# Nanobody interface variants against a Streptomyces HTH hxlR-type domain-containing protein

Target sequence: MTSKRAKDLNVCGVTAAIAVIDGKWKTSLLWLLESGPHRPAELRRRLPGLSEKVLTQALREMEADGLVHREVHDVLPLKTVYSLTSFGRELSEALAPLSDWGHRRLDRLAAS

Starting nanobody, numbered sequentially rather than by an antibody scheme: EVQLVESGGGLVQAGGSLRLSCVASGIDYMSYRMAWYRQPPGNERDWVATIERKMEIYADSVKGRFTVSRDNAKNTLYLQMNSLEPEDTATYYCWDFSNRIWGQGTLVTVSS

Predicted structure:
Amino acid sequence: MTSKRAKDLNVCGVTAAIAVIDGKWKTSLLWLLESGPHRPAELRRRLPGLSEKVLTQALREMEADGLVHREVHDVLPLKTVYSLTSFGRELSEALAPLSDWGHRRLDRLAAS
Amino acid sequence: EVQLVESGGGLVQAGGSLRLSCVASGIDYMSYRMAWYRQPPGNERDWVATIERKMEIYADSVKGRFTVSRDNAKNTLYLQMNSLEPEDTATYYCWDFSNRIWGQGTLVTVSS
């Protein structure tokens, strides 16, 4: 099954990058995972309003896009941990200047 | 040219406190997102704390003991470290996310 996101990759590079951070939560998940590996329960605790179903879907999509790595520890109880791949970390770093631009925009709006 | 210079490290007994500073030069303001990392001897660099505008987030191992803050007028990032433990022994680095630079590091040694 060909996803709509895959077909859109023949457009400009910015559009291709935005496609992998679509939705409400993926930028926040990148932000948290930049600090290090997290279990899903930790991500939910730090992101109020993020349901288990939505988190699972977002992490699966990010894994399919090569941004996160899922590791399962076979020690009881079984533990699933997510971390950034090197590709995911490159994206997170590329987003930092854009985040600063966004914060400057918020400052301008507050001043008006 | 942008530079980050950490200071305030030293030798302290367990239970003690230290305040680290990171002064940025060559720019009017540090990035909105700044972080502290630490590298224990012989280990990888670990995340400690991030500040972005008013939002602060901490590694679980330091939450409640460490406080990150900034003074934009002095272009300085701070890390107040209380209730220090031998496991906190490391070289501490500040990181500027948008300028993508590390400081030189300041050594903290916590003796038992």

Every structure and outcome below reflects a computed view of the interface, not a laboratory measurement.

## CDR1 and CDR2 around target Trp31 and His103

For the binder in complex with the target, the CDR1 swap Arg33→Thr was predicted to be strongly affinity-reducing. Arg33 had rested against target Trp31 and formed a salt bridge with Glu34. The variant could not be placed reliably, but a short, neutral threonine presumably supplied neither interaction. The starting sequence remained the working design.

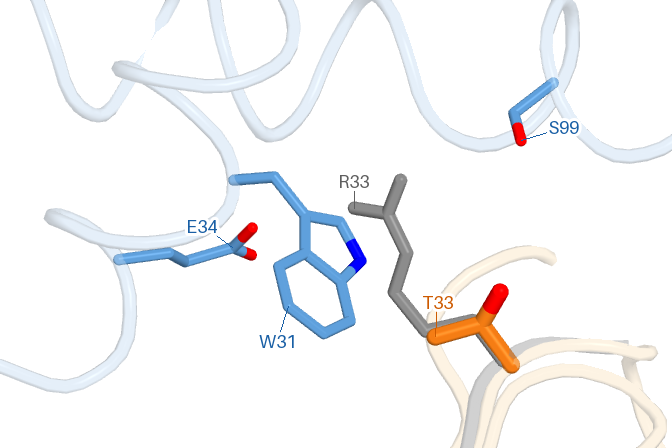
Arg33→Thr laid onto the earlier pose near target Trp31, Glu34 and Ser99, with the old side chain gray, the new one orange and target residues blue. These views use one predicted model apiece and draw its polar contacts as dashes; the discussion ignores those that don't recur across predictions.

Modelling indicated that Arg53→Ala in CDR2 left the strength of the interface about the same. Alanine gave up a salt bridge to target Asp107 and a hydrogen bond to the His103 backbone. New packing of binder Glu52 and Ile57 against target Trp31 and Leu32, respectively, may have compensated. The swap was not kept.

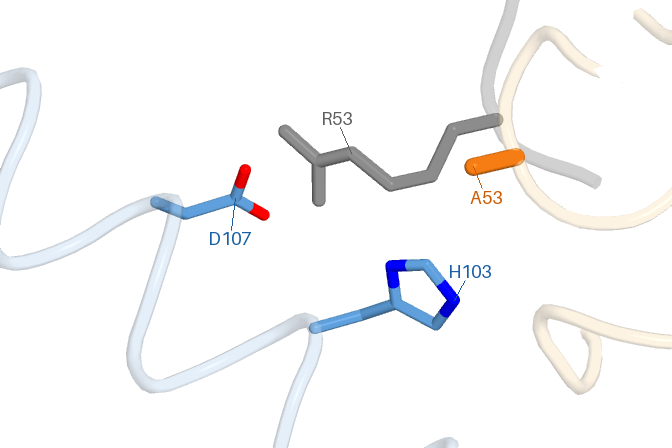
Arg53→Ala beside target His103 and Asp107.

In silico, Ile57→Trp in CDR2 sharply lowered affinity and was discarded. Ile57 had lain against target Trp31 and Arg46. No dependable binding mode emerged, suggesting that the site lacked room for an indole ring.

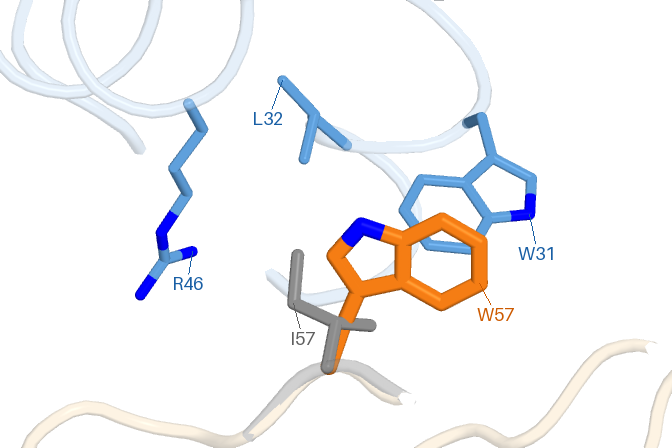
Ile57→Trp laid onto the earlier pose, with target Trp31, Leu32 and Arg46.

Relative to the working design, Glu52→Trp + Tyr58→Gly in CDR2 greatly weakened the predicted association and was dropped. Glu52 had hydrogen-bonded to target Trp31, Ser99 and His103, and the Tyr58 backbone to target Arg46. The variant's placement was uncertain. Tryptophan may have disrupted the polar network, or glycine may have loosened the backbone.

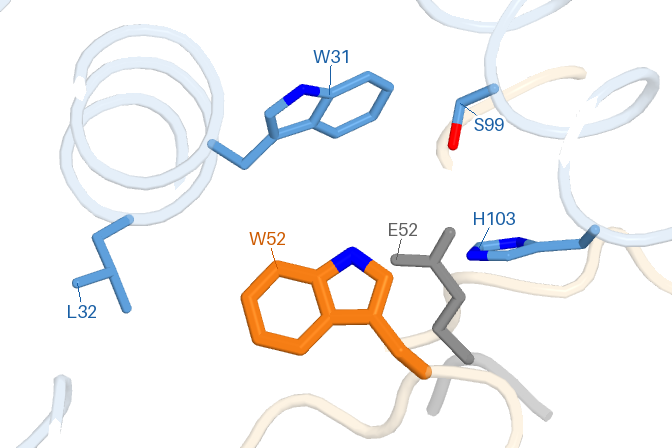
Glu52→Trp among target Trp31, Leu32, Ser99 and His103.

## The loops facing target Glu34, Glu93, Asp100 and Asp107

Against the working design, Glu52→Val + Arg53→Tyr + Phe97→Lys roughly tied on predicted binding and was not adopted. Val52 traded three hydrogen bonds for packing against target Trp31. Tyr53 lay along target His103, Leu106 and Asp107, hydrogen-bonding to the last, while Lys97 in CDR3 gained a salt bridge to target Glu34. Gains and losses may have cancelled.

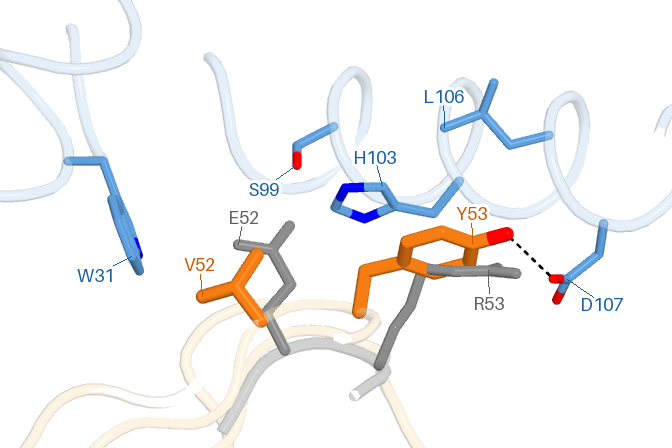
Arg53→Tyr and Glu52→Val with target Trp31, Ser99, His103, Leu106 and Asp107.

With Arg53→Gln + Phe97→Glu installed, the nanobody was expected to be a far inferior binder and was set aside. No credible complex was obtained. Since alanine had been tolerated at position 53, suspicion fell on Glu97, which put a negative charge where phenylalanine had touched target Glu34, although that swap was not tested alone.

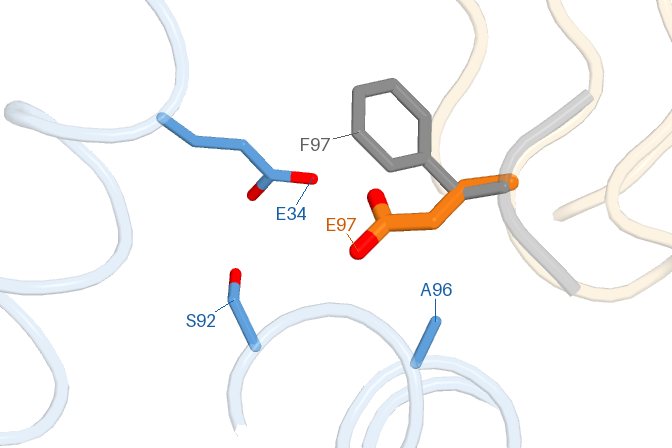
Phe97→Glu laid onto the earlier pose, with target Glu34, Ser92 and Ala96.

The Ser31→Asp + Arg53→Lys design was computed to be strongly affinity-reducing and was rejected. Its position on the target was unresolved. Binder Ser31 in CDR1 had grazed target Asp100, so an aspartate there may have been repelled. Lysine preserved the charge that had paired with target Asp107, but its share in the loss remained unknown.

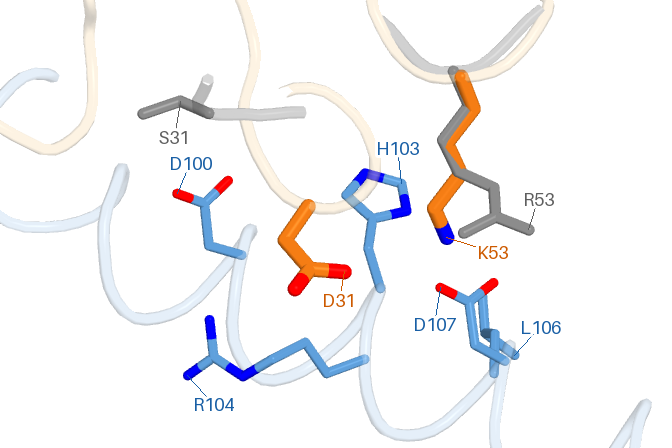
Arg53→Lys and Ser31→Asp laid onto the earlier pose, near target Asp100, His103 and Asp107.

According to the model, Phe97→Tyr + Ser98→Arg in CDR3 strengthened the interface, and this became the working design. Tyr97 kept the ring contact with target Glu34. Where Ser98 had offered a hydrogen bond to target Asp100, Arg98 formed a salt bridge and packed along Ala96, Pro97 and Asp100. A long cation plausibly suited this acidic site, though the gain belonged to the pair.

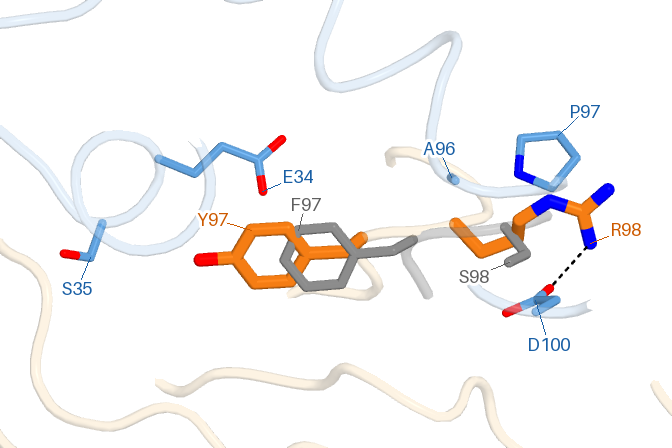
Ser98→Arg and Phe97→Tyr with target Glu34, Ser35, Ala96, Pro97 and Asp100.

In silico, Arg98→Met lowered affinity, so arginine stayed. Methionine still contacted target Pro97 and Asp100 but lost the salt bridge and the Ala96 contact, suggesting that length without charge was insufficient.

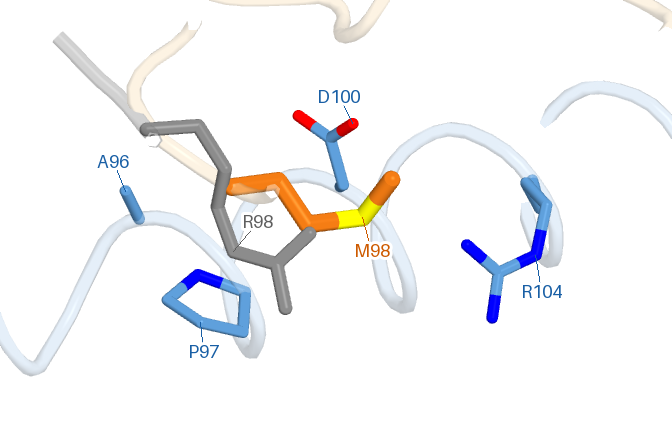
Arg98→Met beside target Ala96, Pro97, Asp100 and Arg104.

Relative to the working design, Tyr32→Thr + Arg53→Ser greatly weakened the modelled association and was not retained. Tyr32 in CDR1 and Arg53 had both leaned on target His103 and made polar contacts with Asp107. The variant had no trustworthy placement. Shortening both side chains may have left too little to hold this stretch of helix.

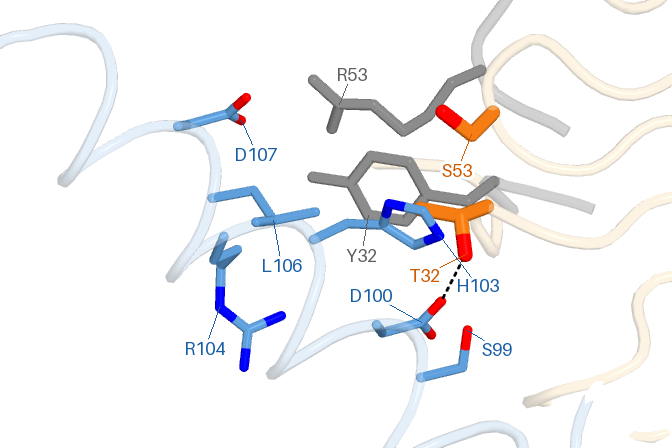
Tyr32→Thr and Arg53→Ser near target Asp100, His103, Leu106 and Asp107.

Against the working design, Arg100→Tyr in CDR3 lost on predicted binding and was dropped. Binder Arg100 had formed salt bridges with target Glu34 and Glu93, whereas tyrosine only brushed Glu93 and Pro97. Some contacts appeared elsewhere, but polar links to target Arg45 and Arg46 were lost. This acidic patch apparently preferred a positive partner.

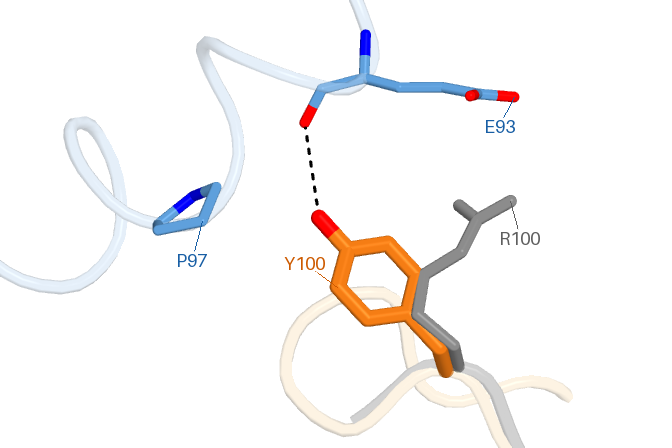
Arg100→Tyr near target Glu93 and Pro97, with the old binder laid onto the new pose.

## The surface spanning target Trp31 and Arg46

With Arg33→Lys + Ile57→Val installed, the nanobody was predicted to be a superior binder, and both swaps were carried forward. Lys33 preserved the packing against target Trp31 and the salt bridge to Glu34. Val57 touched target Trp31 and Arg46, whereas Ile57 had by then touched only Trp31, and binder Thr50 also reached that tryptophan. Slightly smaller side chains may have allowed a closer fit, but neither swap was isolated.

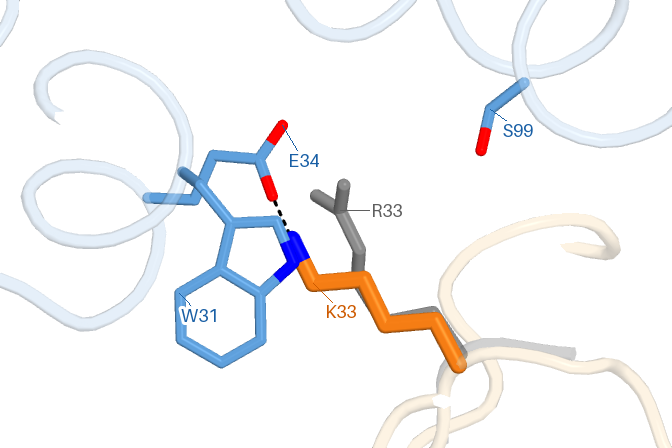
Arg33→Lys with target Trp31, Glu34 and Ser99.

In the modelled complex, Tyr58→His was an affinity-enhancing change and entered the working design. Both residues hydrogen-bonded to target Arg46 through their backbone, so the contacts did not explain the gain.

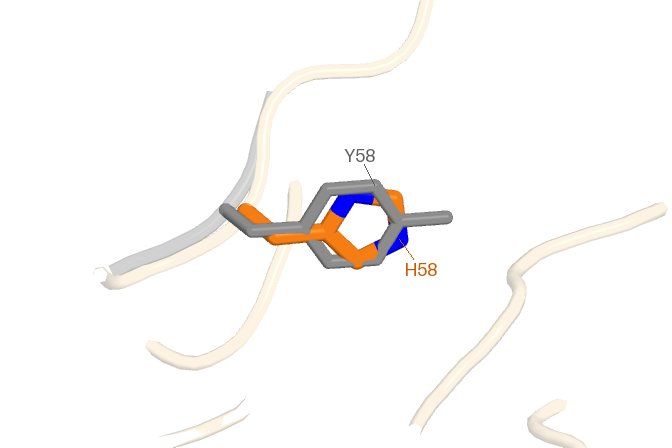
Tyr58→His, with no target residue near enough to be drawn.

## The target's His103 helix and the neighboring Glu34–Ser35 patch

The model indicated that Tyr32→Arg strengthened the interface, and the swap was kept. Tyrosine had packed against target His103 and hydrogen-bonded to Asp107, while arginine merely skimmed Asp100 and His103. Binder Lys33 gained a hydrogen bond to the target Trp31 backbone, but binder Arg53 and Arg98 lost some contact. These changes did not readily account for the result; longer-range attraction to the target's aspartates was one possibility.

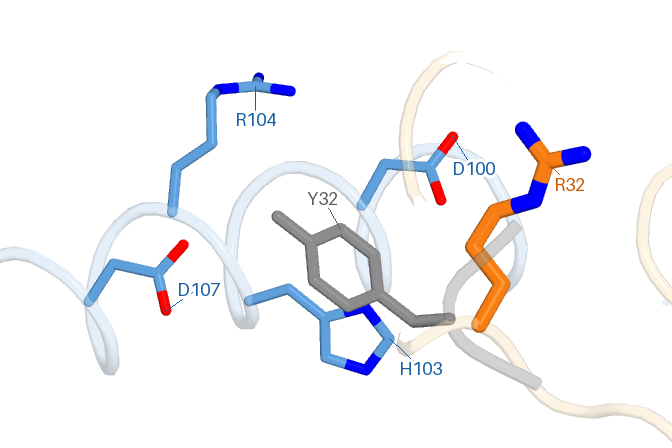
Tyr32→Arg beside target Asp100, His103, Arg104 and Asp107.

In silico, Arg53→Tyr + His58→Tyr + Tyr97→Phe raised affinity, giving a new working design with positions 58 and 97 back at their starting residues. Tyr53 replaced the salt bridge to target Asp107 with a hydrogen bond and packing, while still covering His103 and Leu106. Tyr58 kept the backbone bond to target Arg46. Binder Phe97 and Thr50 both gained contact with target Ser35, although binder Glu52 lost its hydrogen bond to target His103. Broader packing may have helped, but no single swap could be credited.

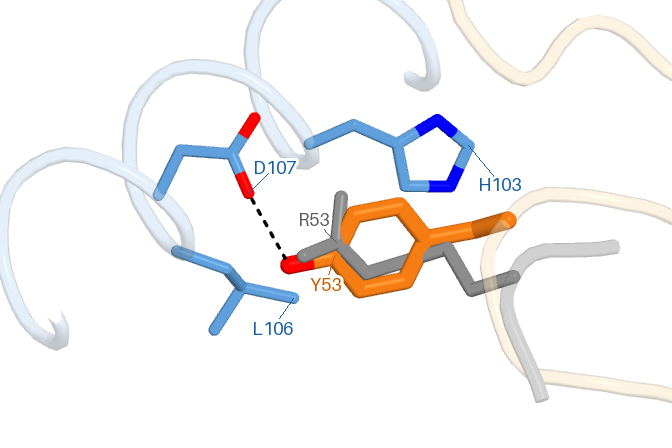
Arg53→Tyr with target His103, Leu106 and Asp107.

Relative to the working design, Tyr53→Ser + Val57→Ile + Phe97→Asn greatly weakened the computed association and was rejected. Ser53 scarcely reached target His103, Asn97 made only glancing contact with target Glu34 and Ala96, and Ile57 held target Trp31 and Leu32 but not Arg46. Hydrogen bonds from binder Tyr37 and Thr50 to target Ser35 also disappeared. Removing two aromatic rings probably cost more than new CDR1 contacts returned.

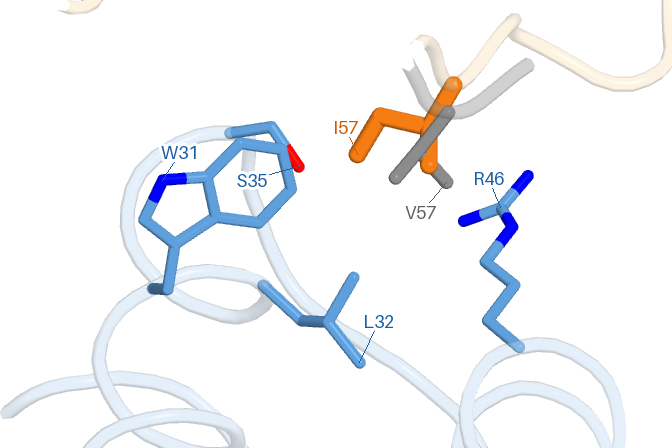
Val57→Ile among target Trp31, Leu32, Ser35 and Arg46.

Against the working design, Arg98→Ile was predicted to lose on binding and was not kept. Isoleucine lay against target Ala96 but could not replace the salt bridge to Asp100. As with methionine, the result pointed to the value of a positive charge here.

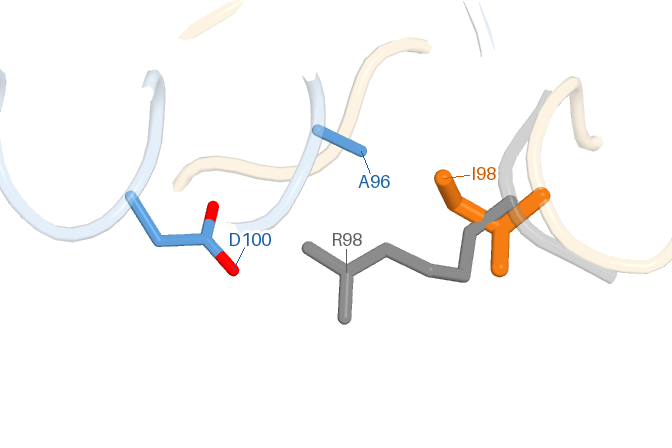
Arg98→Ile beside target Ala96 and Asp100.

## The interface as a whole

The best design carried Tyr32→Arg + Arg33→Lys + Arg53→Tyr + Ile57→Val + Ser98→Arg. It was predicted to bind far better than the starting nanobody, with a confidently modelled interface.

Final sequence: EVQLVESGGGLVQAGGSLRLSCVASGIDYMSRKMAWYRQPPGNERDWVATIEYKMEVYADSVKGRFTVSRDNAKNTLYLQMNSLEPEDTATYYCWDFRNRIWGQGTLVTVSS

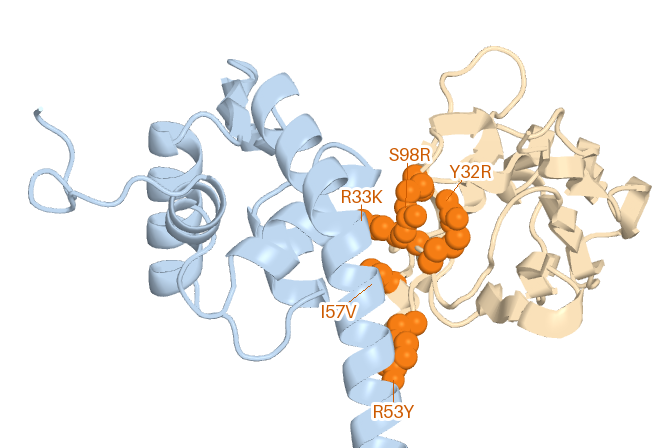
The whole final complex, with the target pale blue, the binder pale orange and side chains that differ from the start as orange spheres.

The predictions favored a binder that met the target's acidic residues with long, positive side chains: Lys33 at target Glu34, Arg98 at target Asp100 and Arg100 at target Glu93. Arginine was also preferred at binder position 32, despite little direct contact.

Around target Trp31, the favored arrangement combined binder Lys33, Thr50, Met55, a compact aliphatic residue at 57 and a hydrogen-bonding Glu52, although valine at 52 was tolerated in one combination. Aromatic rings appeared to suit binder position 53, against target His103, Leu106 and Asp107, and position 97, against target Glu34 and Ser35, though this evidence came from combined swaps. Framework Tyr37, Trp47 and Asp60, never varied, joined the backbone of binder residue 58 in holding the region of target Ser35, Arg45 and Arg46.

The predictions disfavored uncharged replacements at binder positions 33, 98 and 100, and a bulky ring at 57. Less directly, they argued against acidic residues at 31 or 97, tryptophan at 52 together with glycine at 58, and shrinking 53 along with 32 or 97.